Engineer: The target is the Ig-like V-type domain of rat cell adhesion molecule CEACAM3: LLTIDPVPRHAAKGESVLLQVRNLPEDLRMFIWFKSVYTSQIFKIAEYSRAINYVFRGPAHSGRETVYTNGSLLLQDATEKDTGLYTLQIIYRNFKIETAHVQVSVHT

The starting antibody Fv is: VH: QVQLVQSGAEVKKPGASVKVSCKAFGYTDTYYTIHWVRQAPGQGLEWVGWIFMLKPLTNYAQKFQGRVTMTRDTSISTAYMELSRLRSDDTAVYYCARFDLLFERMDIWGQGTMVTVSS VL: DIQMTQSPSSVSASVGDRVTIACRASESTGDDLNWYQQRPGKAPQLLIYAADYLASGVPSRFSGSGSGTDFTLTINSLQPEDFATYYCQQQHSGPYTFGGGTKLEIK

Folding the sequences together gives this model.
């Protein structure tokens, strides 16, 4: 079962937040991180392609995020503007789509 | 309206190099790879390698390691394949094809470039 | 490398026939198997991707099936324009190898 846990659950301004992914499917084609519950292109932080084993930045990438091939996302130097829901979208080999959401909470 | 247009036919001597171009029309992004596939006369298709258009990442079939170099110029949406130390068995039509990273398929092909290596 | 074996190497059939072409991989490819059609003198064209998905604009008389190591391309009600060579290709792991091809001859 895919899970995403923020570490820490509540971050102070300036801390790093790891959106820790466990049980990322081996049979995926791509995964995509969004800075939103919405999966519109403008919210895309990054995407991973299995075909070339590479993580690409999207339009919403701030320069403070690192996305790993295991699905996890590290946000460095968090601010209160980073608070919100983040979405991981997984596209399987059979084109089934799974989405998962995780809350980032950053307090001043 | 998406097209791949390749450079014209080439005749080369053994030991020379050839550089084939593949220009994309109707695209503005670089989120794809260009695969190169060759076909010797009367033979099947043989995968040569790919290049990612956004970053200069490449992957070559082992058979071509050391002889093939793939490059790109994103300002003109063009990929290149250079094959060096040509031999007569490199005579083939060389195709470029766009590879869709989501669907993992070669959905758009160039017209092919005939490379003849005559001894 | 994953070896792709196609059979038969050629087949003759009449317009209206049902034709089946087989592709076998030396190791599992999951569903990462594509089919291409190449008409004489033309570049290959995508027919089927991910084993059984029809590419845009491909007539419904074409279908793909299989998974793992054994795959089939089927053409129902063969048409004159289907005279071509058909190739399978695995996209599971590089090098992305092609089968040897199946030449379909129509009278």
């Amino acid at each position: 079962l895919l899970t995403i846990d923020p570490v820490p659950r509540h971050a102070a301004k300036g801390e790093s937040v790891l959106l820790q992914v466990r049980n990322l499917p081996e049979d995926l084609r791509m995964f995509i991180w969004f800075k939103s519950v919405y999966t519109s292109q403008i919210f895309k932080i990054a995407e991973y392609s299995r075909a070339i084993n590479y993580v690409f930045r999207g339009p919403a990438h701030s320069g403070r995020e690192t996305v790993y091939t295991n699905g996890s996302l590290l946000l460095q130097d968090a601010t209160e503007k980073d608070t919100g829901l983040y979405t991981l979208q997984i596209i399987y080999r059979n084109f089934k789509i799974e989405t998962a959401h995780v809350q980032v909470s950053v307090h001043t | 309206q998406v097209q791949l247009v390749q450079s014209g036919a080439e005749v080369k001597k053994p030991g020379a190099s050839v550089k084939v171009s593949c220009k994309a029309f109707g695209y503005t992004d670089t989120y794809y790879t260009i695969h190169w596939v060759r076909q010797a006369p009367g033979q099947g298709l043989e995968w040569v390698g790919w290049i990612f258009m956004l970053k200069p990442l490449t992957n070559y079939a082992q058979k071509f390691q050391g002889r093939v170099t793939m490059t790109r110029d994103t300002s003109i949406s063009t990929a290149y394949m250079e094959l060096s130390r040509l031999r007569s068995d490199d005579t083939a039509v060389y195709y470029c094809a766009r590879f869709d990273l989501l669907f993992e398929r070669m959905d758009i092909w160039g017209q092919g470039t005939m490379v003849t290596v005559s001894s | 490398d994953i070896q792709m074996t196609q059979s038969p190497s050629s087949v003759s059939a009449s317009v209206g026939d049902r034709v089946t072409i087989a592709c076998r991989a030396s190791e599992s490819t999951g569903d990462d198997l594509n089919w291409y059609q190449q008409r004489p003198g033309k570049a290959p064209q995508l027919l089927i991707y991910a084993a059984d998905y029809l590419a845009s604009g491909v007539p419904s008389r074409f279908s793909g099936s299989g998974s793992g190591t054994d795959f089939t391309l089927t053409i129902n009600s063969l048409q004159p324009e289907d005279f071509a060579t058909y190739y399978c290709q695995q996209q599971h792991s590089g090098p992305y190898t092609f089968g040897g091809g199946t030449k379909l001859e129509i009278k």

Analyst: Every structure and binding outcome here is inferred by computation rather than measured.

Engineer: Numbering each chain sequentially, is the mutant with heavy p.Leu101Phe and light p.Ala50Ser predicted to improve on the starting sequence?

Analyst: No, it is a step backward, so the starting sequence remains the parent. Heavy Leu101 rests against target Ile52 and Phe56, and light Ala50 against target Phe95. The mutant has no reliable bound structure. A bulkier ring or a polar hydroxyl might disturb these hydrophobic contacts, but their effects cannot be separated.

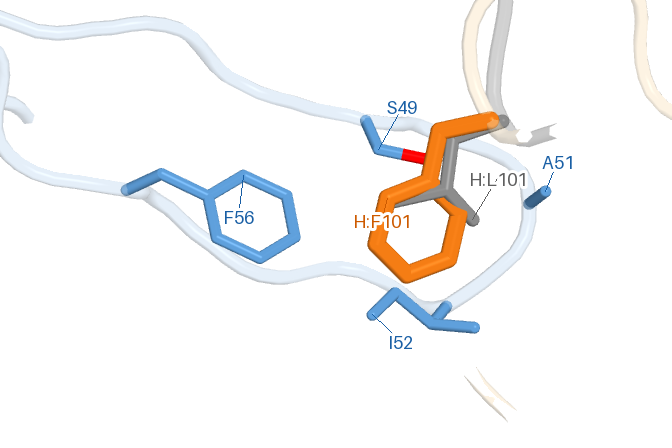
Heavy p.Leu101Phe is shown with the old side chain in gray, the new one in orange, and target Ser49, Ala51, Ile52 and Phe56 in blue. These views use one predicted model apiece and draw its polar contacts as dashes; the discussion ignores those that don't recur across predictions.

Engineer: Is heavy p.Thr30Asn expected to be a gain-of-affinity change?

Analyst: No, it reduces predicted affinity and is dropped. Heavy Thr30, in CDR-H1, has no consistent contact with the target, and the mutant cannot be placed with confidence. The contacts do not explain this loss.

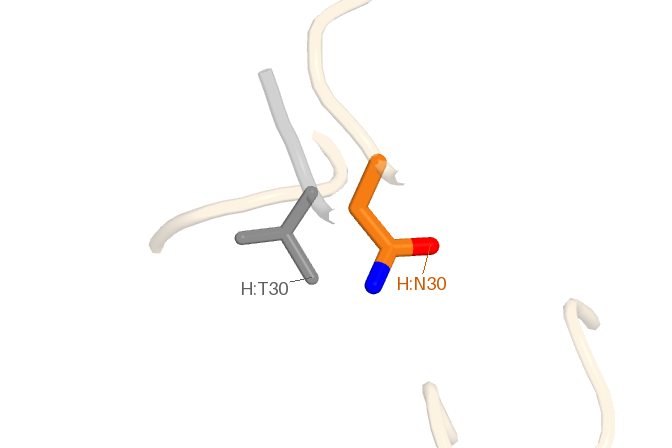
Heavy p.Thr30Asn is shown, with no target residue near enough to draw.

Engineer: Up, down or flat: how does light p.Gly30Lys affect modelled binding?

Analyst: Flat, so the parent sequence stays. Light Gly30 only grazes target Arg93, and the lysine finds no lasting partner. Elsewhere, heavy Leu54 gains contact with target Phe56, while light Tyr96 loses its hydrogen bond to the backbone of target Ala51.

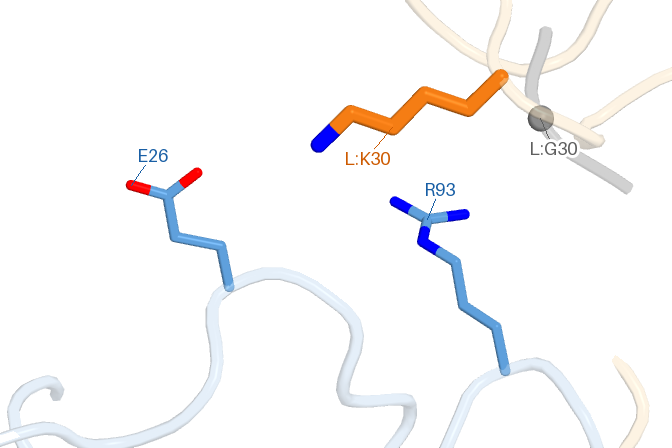
Light p.Gly30Lys is shown with target Glu26 and Arg93.

Engineer: Does predicted binding rise after heavy p.Glu104Arg?

Analyst: No, it falls, and the glutamate stays. Heavy Glu104, in CDR-H3, forms salt bridges with target Arg29 and Arg50 and lies against target Ala51. The mutant's placement is uncertain, but reversing the charge would plausibly turn attraction into repulsion.

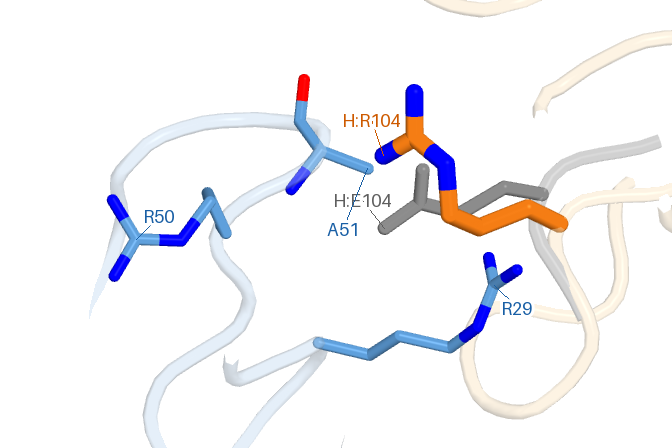
Heavy p.Glu104Arg is shown with target Arg29, Arg50 and Ala51.

Engineer: In the predictions, does heavy p.Leu102Ile with light p.Tyr53Leu help or hurt?

Analyst: It hurts, and neither is kept. Heavy Leu102 sits against target Met30 and Ile91. Light Tyr53 leans on target Phe95 and hydrogen-bonds to the backbone of target Asn94. No dependable structure emerges for the mutant. Leucine lacks the tyrosine's ring and hydroxyl, and isoleucine branches closer to the backbone than leucine, so either change could be responsible.

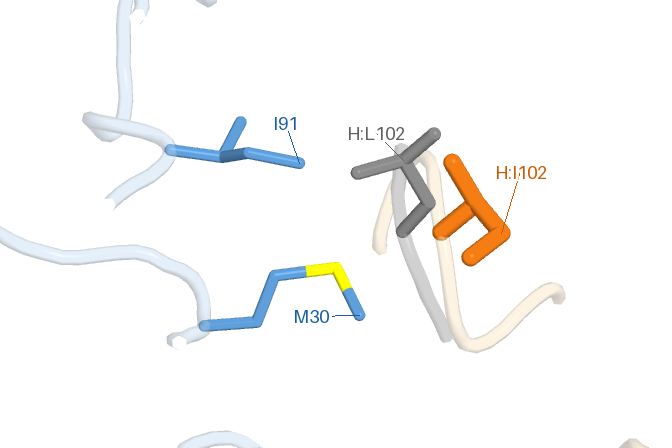
Heavy p.Leu102Ile is shown with target Met30 and Ile91.

Engineer: Is light p.Asp31Asn with light p.Ala55Glu predicted to improve on the parent sequence?

Analyst: Yes, by a large margin, and this mutant becomes the parent sequence. Light Asp31 has no stable target contact, whereas Asn31 lies against target Arg93 and hydrogen-bonds to its backbone. Light position 55 engages the target neither before nor after, and light Tyr96 loses its bond to the backbone of target Ala51. Asparagine's amide can donate a hydrogen bond where aspartate cannot, which may explain the gain, though neither change is tested alone.

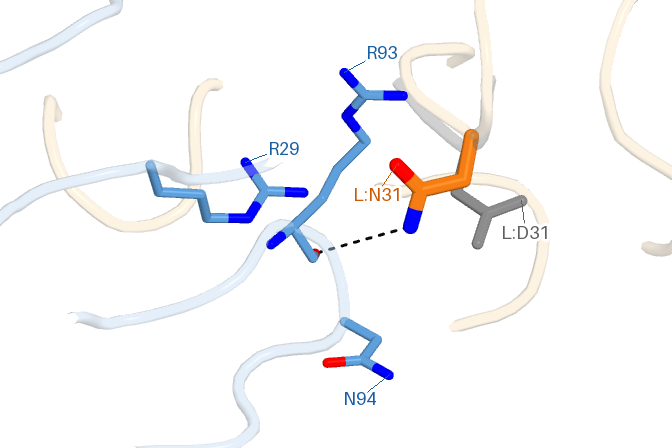
Light p.Asp31Asn is shown with target Arg29, Arg93 and Asn94.

Engineer: On this new parent sequence, does heavy p.Glu104Arg bring a computed gain in affinity?

Analyst: No, computed affinity drops sharply, and the change is discarded. The arginine still touches target Ala51, but gives up the salt bridges to target Arg29 and Arg50 and puts positive charge beside Arg29. Light Asp32 also loses its bridge to target Arg93. Heavy Tyr31 now meets target Glu47, and the backbone of heavy Leu102 hydrogen-bonds to target Arg29, apparently without making up the loss.

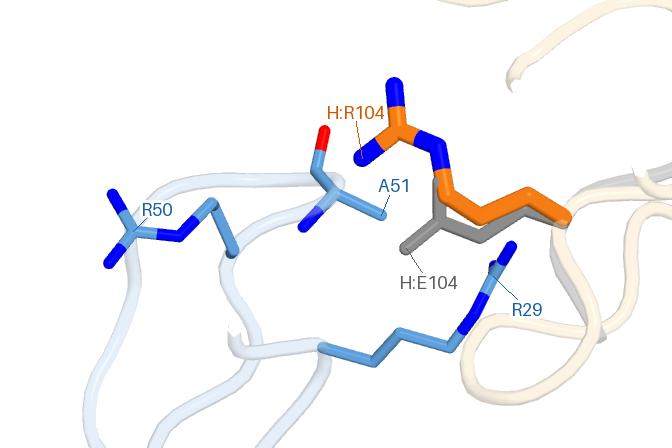
Heavy p.Glu104Arg appears alongside target Arg29, Arg50 and Ala51.

Engineer: Up, down or flat: what does light p.Gly30Lys do to predicted binding now?

Analyst: Up, and it joins the parent sequence. Where glycine only brushes target Arg93, the lysine settles against it despite their like charges. Light Asn31 trades its bond to that arginine's backbone for one to the side chain. Heavy Leu54 gains contact with target Phe56, and heavy Glu104 fits against target Arg50. The same change is flat before light Asn31 and Glu55 are present, so its value seems to depend on context, perhaps on the adjacent asparagine.

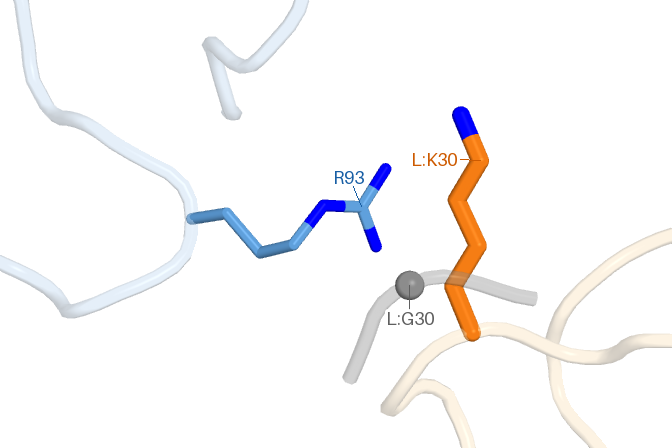
Light p.Gly30Lys is shown with target Arg93.

Engineer: Does modelled binding rise after heavy p.Phe52Thr and heavy p.Leu102Ile?

Analyst: No, it falls, and both are dropped. Heavy Phe52 spans target Ile52 and Phe56, while threonine reaches only Ile52. Isoleucine at heavy 102 keeps target Met30 but loses Ile91. Heavy Tyr31 also parts from target Phe56, and heavy Glu104 lies less closely against target Arg50. Reduced hydrophobic coverage at either changed site is a likely cause.

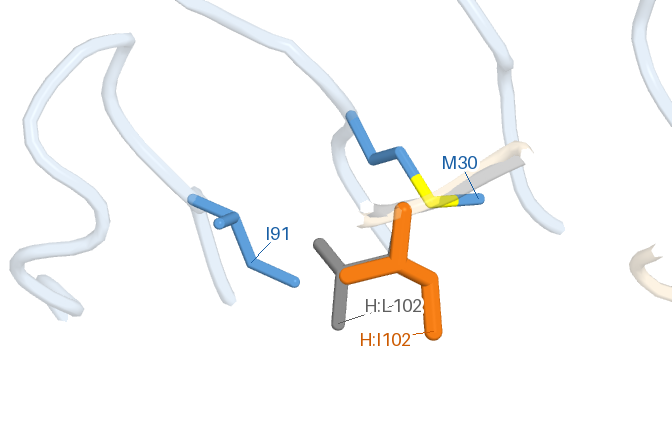
Heavy p.Leu102Ile appears alongside target Met30 and Ile91.

Engineer: Is heavy p.Phe52Leu with light p.Gly94Thr expected to help or hurt?

Analyst: It is expected to hurt, so the parent sequence stands. The leucine keeps target Ile52 and Phe56 and even adds Tyr54, while light 94 has no lasting target contact in either form. The losses lie elsewhere: the hydrogen bond from light Asn31 to target Arg93, and the packing of light Ala50 against target Phe95 and heavy Glu104 against target Arg50. Either change may shift how the antibody sits.

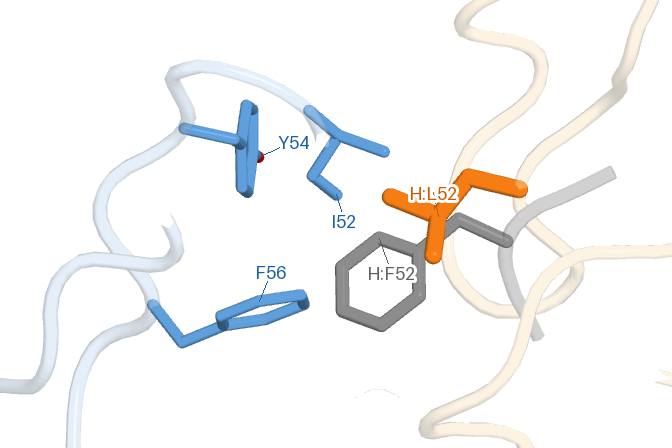
Heavy p.Phe52Leu is shown with target Ile52, Tyr54 and Phe56.

Engineer: With light Lys30 in place, is heavy p.Glu104Arg predicted to be an improvement?

Analyst: No, it is a large step backward and is not kept. Contact with target Ala51 survives, but the salt bridges to target Arg29 and Arg50 again give way to a like charge near Arg29. Light Asp32 loses its bridge to target Arg50 as well. This basic patch appears to need an acidic partner in every background tried.

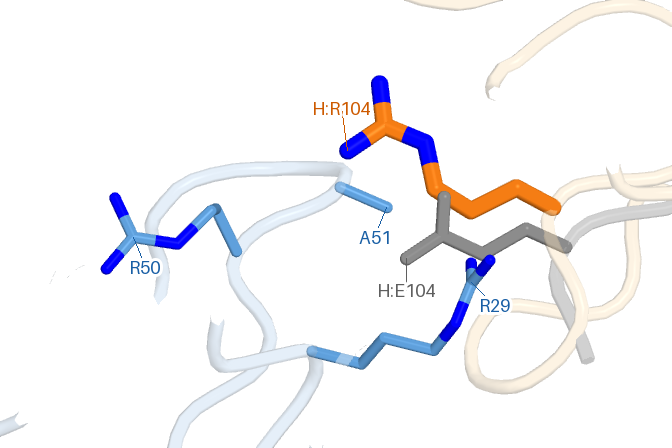
Target Arg29, Arg50 and Ala51 are drawn with heavy p.Glu104Arg.

Engineer: Is heavy p.Phe52Ala a predicted gain-of-affinity change?

Analyst: No, it lowers predicted affinity, so phenylalanine stays. The ring covers target Ile52 and Phe56, whereas alanine scarcely reaches Ile52. Heavy Tyr31 gains contact with target Met30 and heavy Glu104 presses against target Arg29, but these seem not to compensate. As a lone change, this is the clearest sign that hydrophobic bulk matters at this CDR-H2 position.

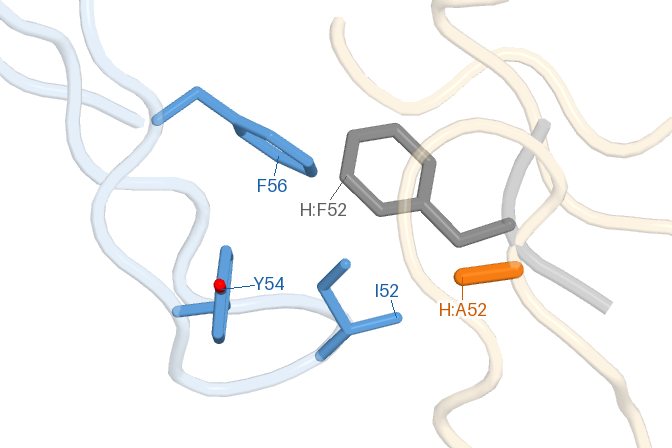
Heavy p.Phe52Ala is shown with target Ile52, Tyr54 and Phe56.

Engineer: Does computed binding rise after heavy p.Phe103Tyr and heavy p.Arg105Ala?

Analyst: Yes, it rises, and both enter the parent sequence. Tyrosine meets target Phe95 as phenylalanine does, and heavy 105 has no consistent target contact either way. Nearby in CDR-H3, heavy Leu101 adds target Ser49 and heavy Leu102 adds target Phe95, although heavy Lys55 in CDR-H2 leaves target Tyr54. The loop may seat better, or shedding a positive charge may suit this arginine-rich surface. Neither change can take the credit alone.

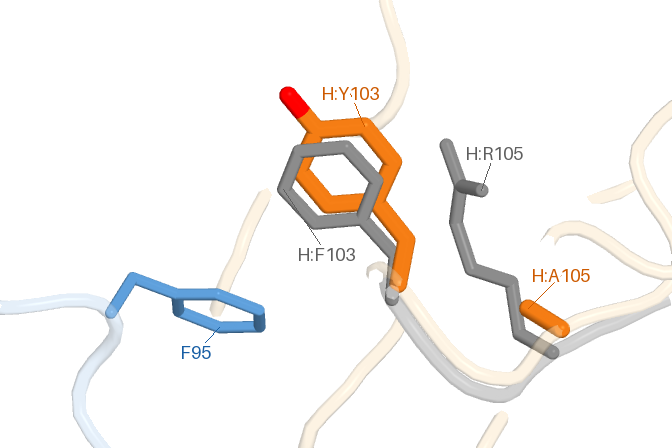
Heavy p.Phe103Tyr and p.Arg105Ala are shown with target Phe95.

Engineer: Do heavy p.Tyr31Glu and heavy p.Tyr103Arg together help or hurt predicted binding?

Analyst: They help, and both are carried forward. Heavy Glu31 keeps the tyrosine's contact with target Phe56 but sits near the like charge of target Glu47. Heavy Arg103 only skims target Arg29 and Phe95, where the tyrosine rests on Phe95. These local contacts do not explain the gain. It may come from new contacts elsewhere, as heavy Phe52 and Lys55 both reach target Tyr54, and heavy Leu102 reaches target Arg29.

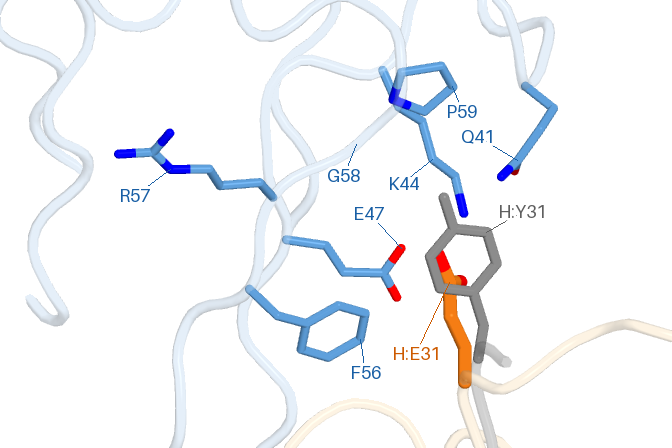
Heavy p.Tyr31Glu is shown with target residues including Lys44, Glu47, Phe56 and Arg57.

Engineer: Up, down or flat: how does heavy p.Leu57Arg with light p.Asp32Ile affect modelled binding?

Analyst: Far down, and neither is kept. Heavy 57 exchanges its contact with target Tyr54 for a hydrogen bond to the backbone of target Ile52. Light Asp32 forms salt bridges with target Arg50 and Arg93, whereas isoleucine merely grazes Arg29 and Arg50. Light Asn31 loses its bond to target Arg93, and heavy Glu104 its packing against target Arg50. Heavy Leu102 swaps packing against target Arg29 for a backbone hydrogen bond, and heavy Leu54 picks up target Tyr54. Lost charge pairing is a plausible cause, but the heavy change may contribute too.

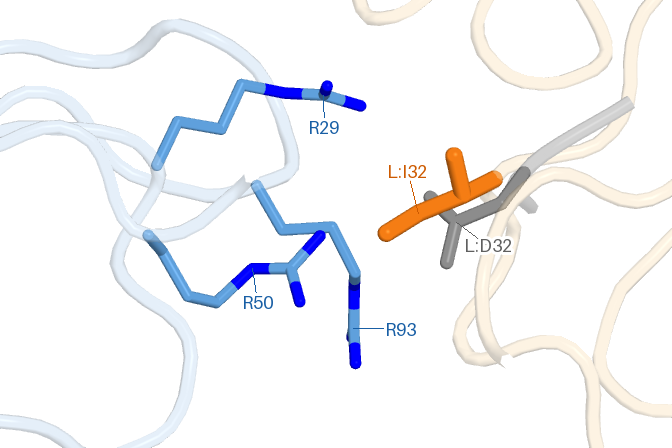
Light p.Asp32Ile is shown with target Arg29, Arg50 and Arg93.

Engineer: Which sequence comes out best overall?

Analyst: The one carrying heavy p.Tyr31Glu, p.Phe103Arg and p.Arg105Ala with light p.Gly30Lys, p.Asp31Asn and p.Ala55Glu. It is predicted to bind far better than the start, with a confidently modelled interface: VH: QVQLVQSGAEVKKPGASVKVSCKAFGYTDTEYTIHWVRQAPGQGLEWVGWIFMLKPLTNYAQKFQGRVTMTRDTSISTAYMELSRLRSDDTAVYYCARFDLLREAMDIWGQGTMVTVSS VL: DIQMTQSPSSVSASVGDRVTIACRASESTKNDLNWYQQRPGKAPQLLIYAADYLESGVPSRFSGSGSGTDFTLTINSLQPEDFATYYCQQQHSGPYTFGGGTKLEIK

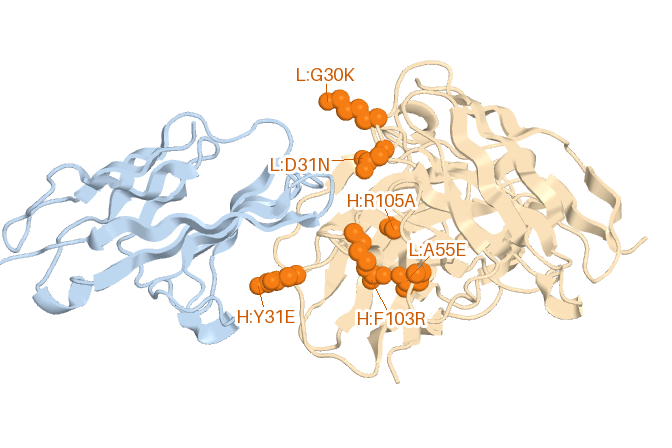
The whole final complex is shown with the target in pale blue, the antibody in pale orange, and side chains that differ from the start as orange spheres.

Engineer: What does this target want from a binder?

Analyst: The predictions favor acidic side chains facing its arginines: heavy Glu104 for target Arg29 and Arg50, and light Asp32 for target Arg50 and Arg93. Beside Arg93, they favor a neutral hydrogen-bonding residue, light Asn31, with light Lys30 useful in that setting.

They also favor broad hydrophobic coverage. Heavy Trp50, Phe52, Leu54, Leu57 and Leu101 share the patch formed by target Ile52, Tyr54 and Phe56, while heavy Phe99 meets target Ala51 and heavy Leu102 covers target Met30, Ile91 and Phe95. Light Tyr49, Ala50 and Tyr53 gather around target Phe95, with Tyr53 also bonding to the backbone of target Asn94. Heavy 31 and 103 need not be aromatic, at least when changed together.

The predictions argue most clearly against a positive charge at heavy 104 and against trimming heavy Phe52 to a small residue. Less certainly, because the evidence comes from paired changes, they disfavor isoleucine at heavy 102 and a hydrophobic replacement for light Asp32.